Interviewer: A loop leucine sits right beside an aspartate at this site on an archaeal hydrogenase maturation protease, putting grease and charge side by side.

The target is: MNTLVLGIGSPIMTDDAIGLRTLEELEKMNLEGVTLQEACTSGLDLIEVMIGYDRVIIIDAIMNYGEKPGMVMVLDRDAFSNSVHGINAHEANIPSTIELGLKLAPDTFPKDIKFVAVEVNDVFTVNDKMTPEVEAALPEAVNTVLRLIKE

The starting minibinder is: MKLKSSVRRILKMVAKKVSGNPSLEEQVEEIEELLDRAEEDDDSDDESRQEIIDQIIERLLDILEEAEQQ

The two are predicted to dock like this:
Amino acid sequence: MNTLVLGIGSPIMTDDAIGLRTLEELEKMNLEGVTLQEACTSGLDLIEVMIGYDRVIIIDAIMNYGEKPGMVMVLDRDAFSNSVHGINAHEANIPSTIELGLKLAPDTFPKDIKFVAVEVNDVFTVNDKMTPEVEAALPEAVNTVLRLIKE
Amino acid sequence: MKLKSSVRRILKMVAKKVSGNPSLEEQVEEIEELLDRAEEDDDSDDESRQEIIDQIIERLLDILEEAEQQ
């Protein structure tokens, strides 16, 4: 099984770093059959990045969805519309990008796509440090990705 | 600022999928013209550029859906 773990975000927009920070921890583990990739955008170039993988796990910040900041969730495509990057990129961008990939490359675009979403406080302040609640969620985000990889 | 070459590669993939259908081929050409005009506007802000990309995605999905129904 060929797995891509894709961390979406920005290292300088406070809690928007959570996907990238989670990737940093995963890089320390030398996971077999897993490619770790960061992305600053959620546009059409994701289609080409995802082609050729059996499974993709997307790590991203979400707002106004969970019960409290720091909550880690595994979501499907419908819930992804609350992604911080979906909001900033006109919500339908990532779900529409995935739909387009499935239509363009039905034999090679991954059909197993999971979202590890972390509820966040702030993605609007320029800051290279995450808020305390989101920082505290980092181990759970890492463990959630590891659990999905083993399934 | 120029739009990424990945958008043009996606357009080529769609063009290949709709080859032989003149109506859909014309729609792909219209998207290519939209992209060319957008690239000429170097002063576009990120919001305007994102709106153009969103329009392109939506139109490409419509084209592919119509192609599936033939």
């Amino acid at each position: 099984m060929n797995t891509l773990v894709l961390g979406i975000g920005s290292p300088i927009m406070t809690d928007d770093a959570i996907g990238l920070r989670t990737l940093e921890e995963l890089e320390k583990m030398n996971l077999e059959g897993v490619t770790l990739q960061e992305a600053c955008t959620s546009g059409l170039d994701l289609i080409e990045v995802m082609i050729g993988y059996d499974r993709v796990i997307i790590i991203d910040a979400i707002m106004n969805y969970g019960e409290k900041p720091g909550m880690v969730m595994v979501l499907d495509r419908d819930a992804f519309s609350n992604s911080v990057h979906g909001i900033n990129a006109h919500e339908a961008n990532i779900p529409s990008t995935i739909e387009l990939g499935l239509k363009l490359a039905p034999d090679t675009f991954p059909k197993d796509i999971k979202f590890v979403a972390v509820e966040v406080n702030d993605v609007f302040t320029v800051n290279d440090k995450m808020t305390p609640e989101v920082e505290a969620a980092l181990p759970e985000a890492v463990n959630t990705v590891l659990r999905l990889i083993k399934e | 600022m120029k739009l990424k070459s990945s958008v043009r590669r996606i357009l080529k993939m769609v063009a290949k999928k709709v080859s032989g259908n003149p109506s859909l081929e014309e729609q792909v050409e219209e998207i290519e013209e939209l992209l060319d005009r957008a690239e000429e506007d170097d002063d576009s802000d990120d919001e305007s550029r994102q709106e153009i990309i969103d329009q392109i995605i939506e139109r490409l999905l419509d084209i592919l859906e119509e192609a599936e129904q033939q």

How do they meet?

Designer: Binder helices 1 and 3 cover that leucine, target Leu44, and the target's helical Leu100 and Leu104, with salt bridges around them. Every structure and outcome here is computed, not measured.

Interviewer: What about p.Leu3Phe + p.Glu47Gln, at binder loop and helix 3 positions without steady target contacts?

Designer: This design ranks better and becomes the parent sequence. Neither new residue engages the target steadily, so the gain has no direct explanation.

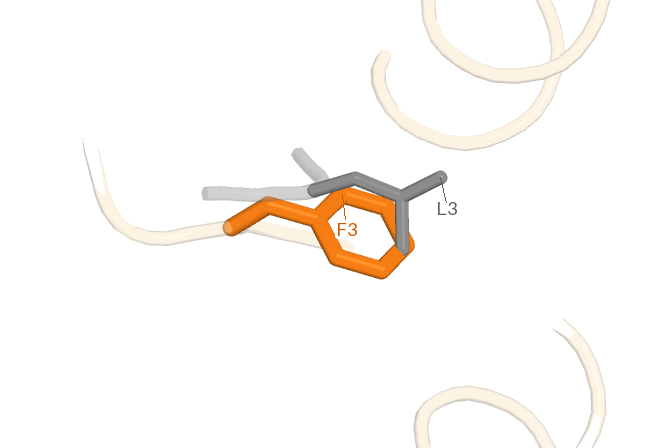
p.Leu3Phe, old side chain gray and new orange, with no target residue (otherwise blue) close enough to draw. These views use one predicted model apiece and draw its polar contacts as dashes; the text counts only contacts that most of the models share.

Interviewer: And p.Lys4Ala + p.Leu34Ile? Loop Lys4 hydrogen-bonds to target Thr41 and pairs with Asp45; Leu34, in binder helix 2, has no lasting contact.

Designer: Predicted affinity is lower. Neither replacement holds the target, and losing lysine's reach and charge is the likely cost.

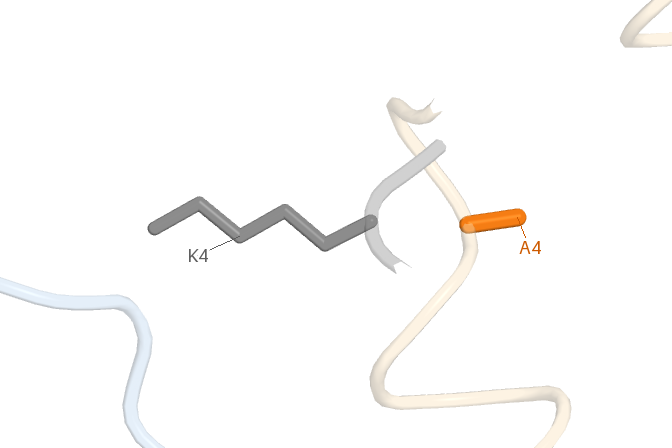
p.Lys4Ala, with the old binder overlaid on the new pose.

Interviewer: Take p.Lys4Glu + p.Arg9Ile + p.Ile57Ala + p.Leu60Asn. Lys4 and Arg9 pair with target Asp45 and Glu48; Ile57 meets target Leu44, Asn93 and Ser96, and Leu60 meets Leu100.

Designer: It ranks far worse, with no reliable placement. Removing both charge pairing and helix 3's hydrophobic packing probably explains that.

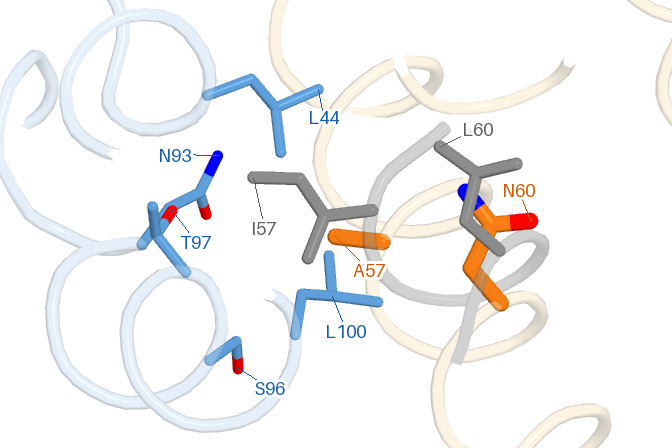
p.Ile57Ala + p.Leu60Asn near target Leu44, Ser96 and Leu100.

Interviewer: What of p.Ile53Phe + p.Leu64Phe in helix 3? Ile53 rests on target Ser42 and Leu44, Leu64 on target Lys103 and Leu104.

Designer: It is predicted to bind worse. Phe53 keeps only target Leu44, while Phe64 adds Leu100. Other contacts slip, suggesting the bulky rings shift the fit.

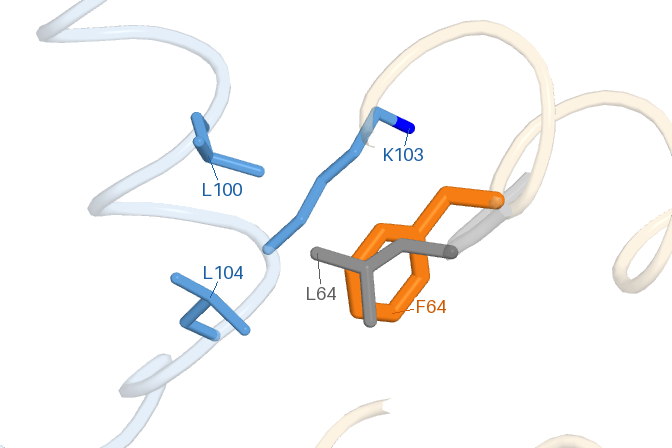
p.Leu64Phe beside target Leu100, Lys103 and Leu104.

Interviewer: And p.Ile57Ser + p.Leu60Trp + p.Leu64Gly + p.Glu65Lys? The first three positions cover the target's leucines; Glu65 has no steady partner.

Designer: It is far inferior by the score, and its pose is uncertain. Plausibly serine and glycine strip away packing, while tryptophan crowds the interface.

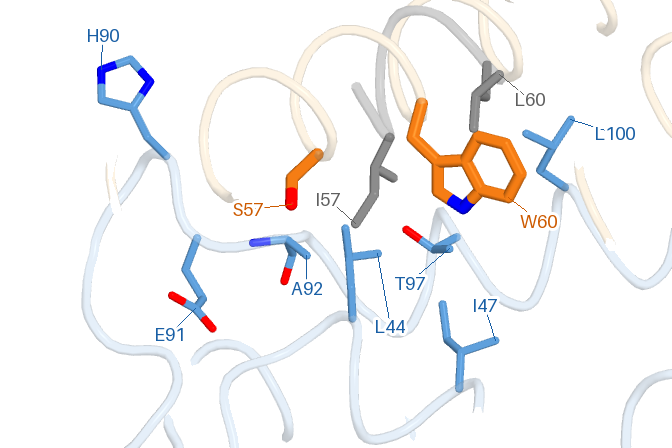
p.Ile57Ser + p.Leu60Trp near target Leu44, Ile47 and Leu100.

Interviewer: Consider p.Val7Thr + p.Asp46Glu + p.Asp54Arg + p.Glu58Leu. Val7 touches target Leu44, Asp46 is free, and Asp54 and Glu58 hydrogen-bond to target Asn93 and Ser96, respectively.

Designer: Predicted affinity is higher, and all four carry forward. Thr7, similar in shape to valine, keeps Leu44. Both hydrogen bonds disappear, but binder Gln50 now bonds to Asn93, which may compensate.

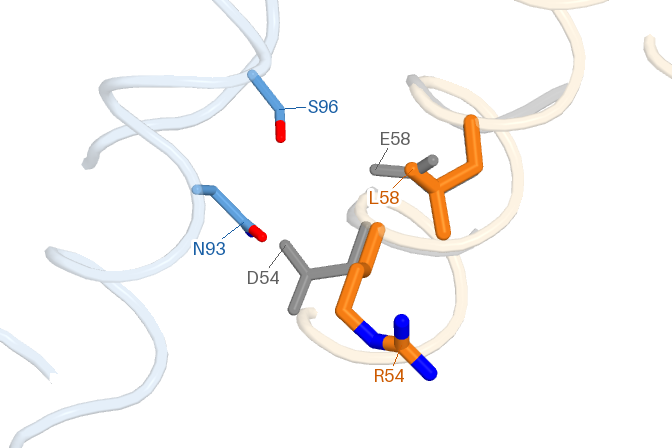
p.Asp54Arg + p.Glu58Leu with target Asn93 and Ser96.

Interviewer: How about p.Thr7Ile + p.Ile10Trp + p.Met13Leu + p.Glu46Thr? In helix 1, Ile10 contacts target Leu44, Ile47 and Leu104, Thr7 shares Leu44 and Met13 shares Leu104. Glu46 is unengaged.

Designer: That ranks far worse. Trp10 trades target Leu44 for Glu48 and Ile51, and Gln50 loses its bond, so the large ring may unsettle the helices' seating.

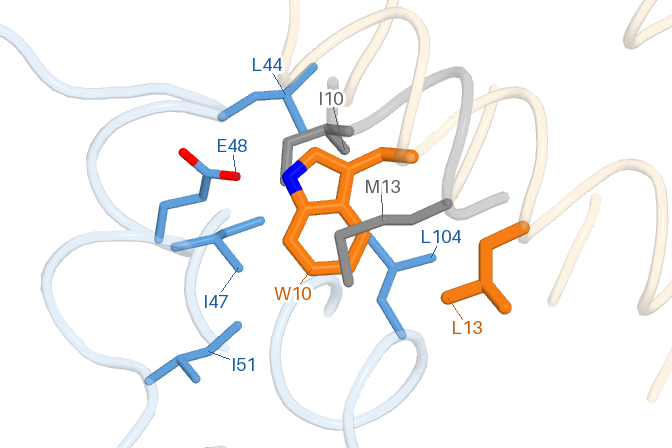
p.Ile10Trp + p.Met13Leu near target Ile47, Ile51 and Leu104.

Interviewer: And p.Ile10Tyr + p.Ile53Val? Ile10 sits in that hydrophobic patch, while Ile53 now only grazes target Gly43 and Asn93.

Designer: Predicted affinity is far lower. Tyr10 keeps its partners and bonds to target Glu48's backbone, and Val53 reaches Leu44. Yet binder Ser6, Val14 and Gln50 lose contacts, perhaps from accommodating the ring.

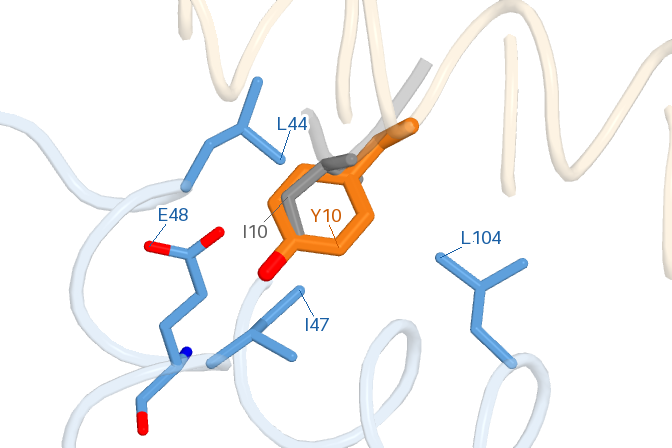
p.Ile10Tyr among target Leu44, Ile47, Glu48 and Leu104.

Interviewer: What about p.Lys4Arg + p.Arg9Tyr + p.Ile10Ala + p.Arg54Lys? These change the residues facing the target's acids and hydrophobic patch, plus one brushing its Asn93.

Designer: The design is predicted to bind far worse. Arg4 retains its salt bridge, but Tyr9 leaves target Glu48 for Ile51, and Ala10 scarcely reaches the leucines. Lost charge and an underfilled patch may both contribute.

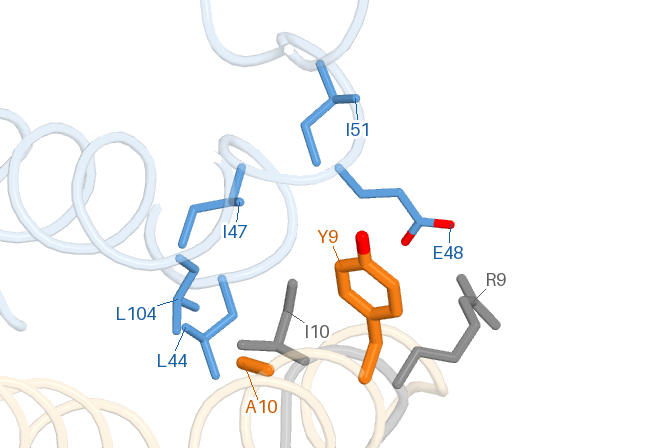
p.Ile10Ala + p.Arg9Tyr near target Leu44, Glu48 and Ile51.

Interviewer: Take p.Arg9Met + p.Ile10Met + p.Ile56Leu + p.Leu60Lys. The old residues meet, in order, the target's Glu48, hydrophobic patch, Leu44 (lightly) and Leu100.

Designer: It ranks far worse, without a dependable pose. Removing a salt bridge while putting charge against Leu100 is probably costly.

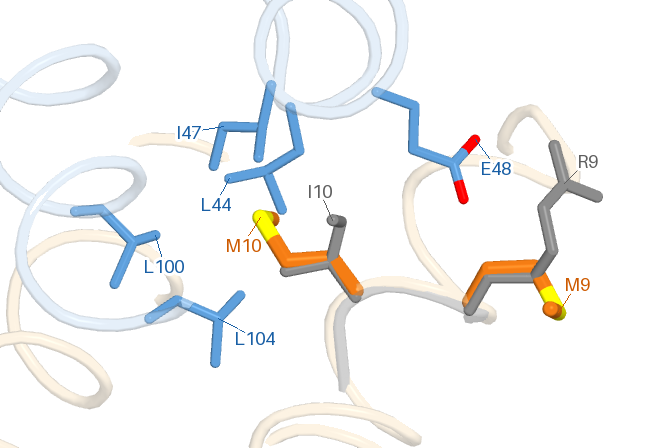
p.Ile10Met + p.Arg9Met overlaid on the parent's pose, near target Leu44, Glu48 and Leu104.

Interviewer: And p.Arg9Pro + p.Ile57Val, where Arg9 pairs with target Glu48 and Ile57 spans target Leu44, Asn93 and Ser96?

Designer: By the score, it is far inferior. Pro9 touches Glu48 without a salt bridge, and Val57 keeps only Ser96. Proline may also distort helix 1.

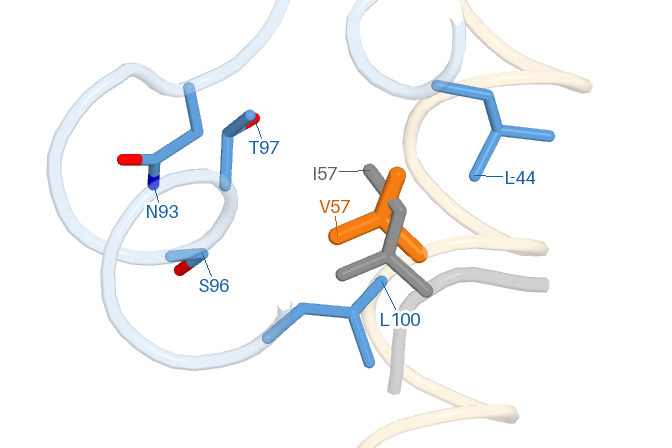
p.Ile57Val beside target Leu44, Asn93 and Ser96.

Interviewer: What does p.Lys17Ile do? This helix 1 lysine leans on target Leu104.

Designer: Predicted affinity is about unchanged, so the parent sequence stays. Ile17 only skims Leu104, suggesting this contact matters little.

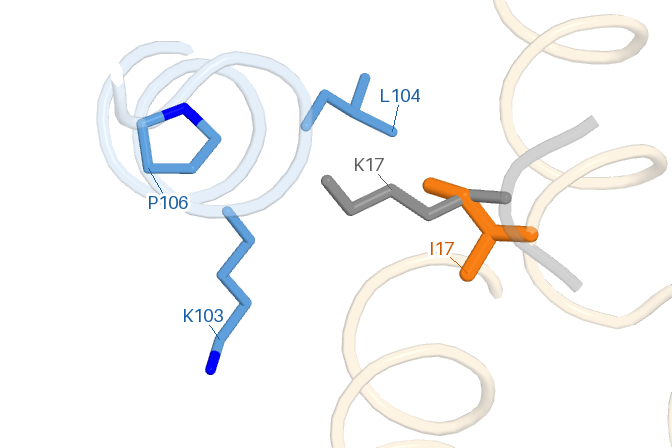
p.Lys17Ile near target Lys103, Leu104 and Pro106.

Interviewer: Consider p.Arg9Ala + p.Glu46Asp + p.Leu61Lys + p.Leu64Ile. Arg9 holds target Glu48, Glu46 is free, and Leu61 and Leu64 together cover target Glu99, Leu100, Lys103 and Leu104.

Designer: It ranks far worse, and no trustworthy pose emerges. Alanine cannot form the salt bridge, and Lys61 might repel target Lys103.

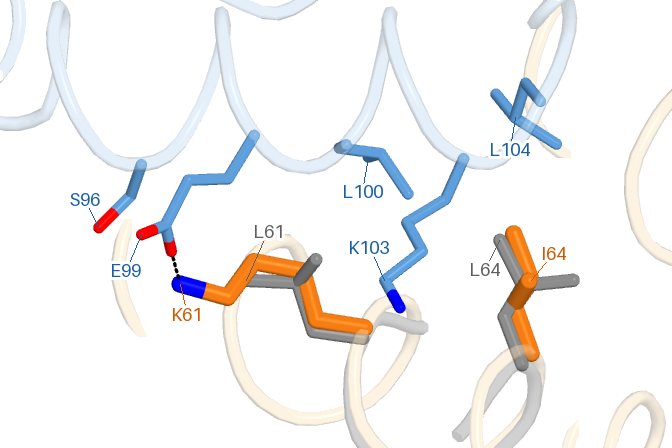
p.Leu61Lys + p.Leu64Ile near target Leu100, Lys103 and Leu104.

Interviewer: And p.Leu60Met, where leucine lies against target Leu100?

Designer: It is predicted to bind better and is kept. Met60 has the same partner; its flexible, nonpolar chain may simply fit more comfortably, though the contacts don't show why.

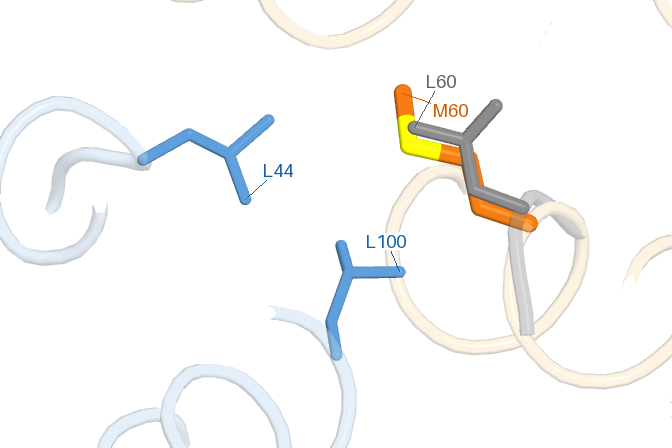
p.Leu60Met with target Leu44 and Leu100.

Interviewer: What about p.Ile53Leu + p.Leu61Ile? Ile53 now grazes target Ser42 and Asn93; Leu61 meets target Glu99, Leu100 and Lys103.

Designer: Superior by the score, this becomes the parent sequence. Leu53 settles on target Gly43 and Leu44, and Ile61 keeps the same partners. Binder Ser6 gains a hydrogen bond to Leu44's backbone, while Lys4 loses its salt bridge. A closer fit around the target loop may outweigh that loss.

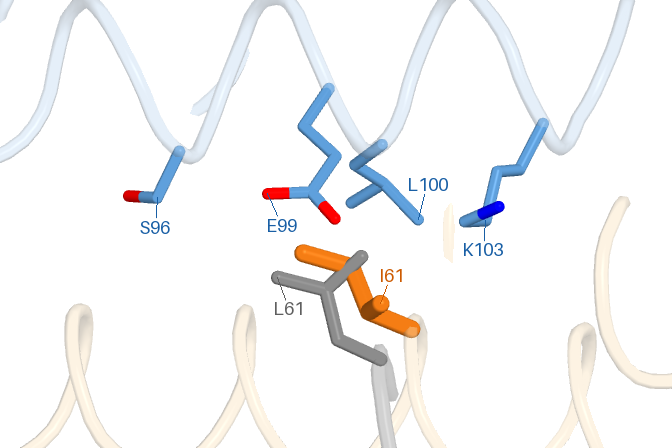
p.Leu61Ile beside target Glu99, Leu100 and Lys103.

Interviewer: And p.Arg54Phe + p.Ile61Leu? Arg54 brushes target Asn93, and Ile61 has the partners just described.

Designer: Predicted affinity is lower. Phe54 rests on Asn93 and Lys4's salt bridge returns, but Ser6 loses Leu44. The loop fit may again be responsible, through either mutation.

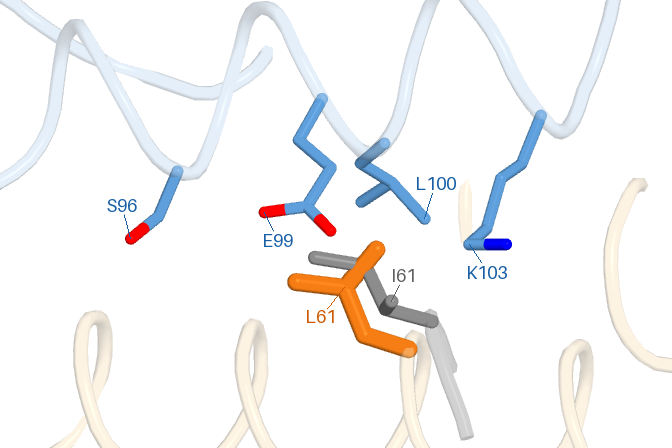
p.Ile61Leu beside target Glu99, Leu100 and Lys103.

Interviewer: What of p.Ser6Lys? This helix 1 serine hydrogen-bonds to the backbone of target Leu44 and Asp45, and to Asp45's side chain.

Designer: It ranks far worse. Lys6 touches Asp45 but forms neither those bonds nor a salt bridge. A small hydroxyl apparently suits this spot better than a long, positive chain.

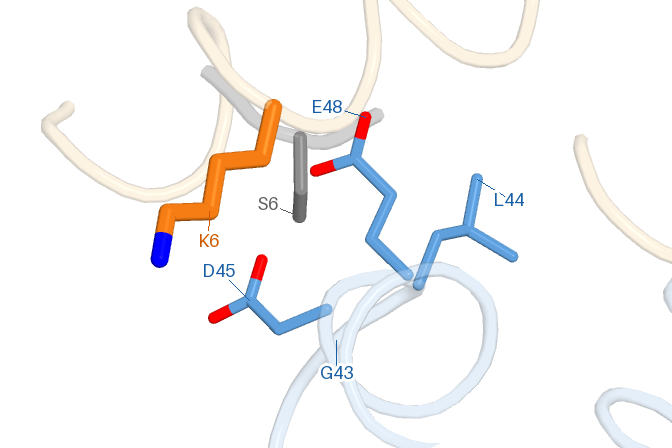
p.Ser6Lys near target Gly43, Leu44 and Asp45.

Interviewer: Which design is best overall?

Designer: It carries p.Leu3Phe + p.Val7Thr + p.Asp46Glu + p.Glu47Gln + p.Ile53Leu + p.Asp54Arg + p.Glu58Leu + p.Leu60Met + p.Leu61Ile. It ranks far better than the start, with a confidently predicted interface.

Its sequence is: MKFKSSTRRILKMVAKKVSGNPSLEEQVEEIEELLDRAEEDDDSDEQSRQEILRQIILRMIDILEEAEQQ

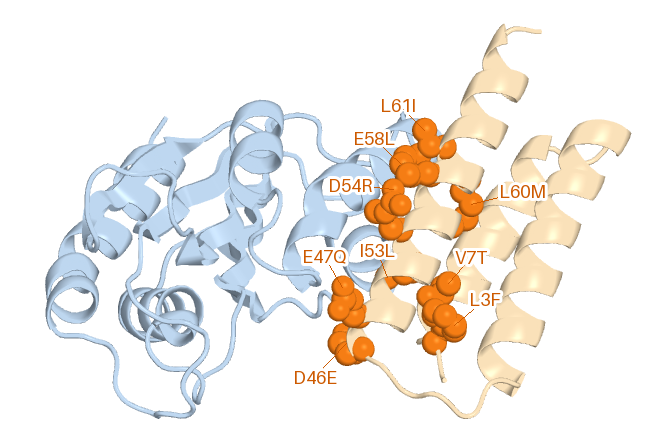
The final complex, target pale blue and binder pale orange, with changed side chains as orange spheres.

Interviewer: So what does this target want?

Designer: The predictions favor medium-sized nonpolar side chains over target Leu44, Leu100 and Leu104: binder Ile10, Leu53, Ile57, Met60, Ile61 and Leu64. Around them, they favor a small hydrogen-bonding Ser6 and a long Lys4 at the target loop, a positive Arg9 facing target Glu48, and a polar Gln50 at target Asn93.

They argue against aromatics or alanine at binder position 10, shrinking position 57, losing Arg9, and lysine at 6, 60 or 61. Only the preferences for Ser6 and Met60 rest on single mutations; the others are inferred from combined changes and modelled contacts.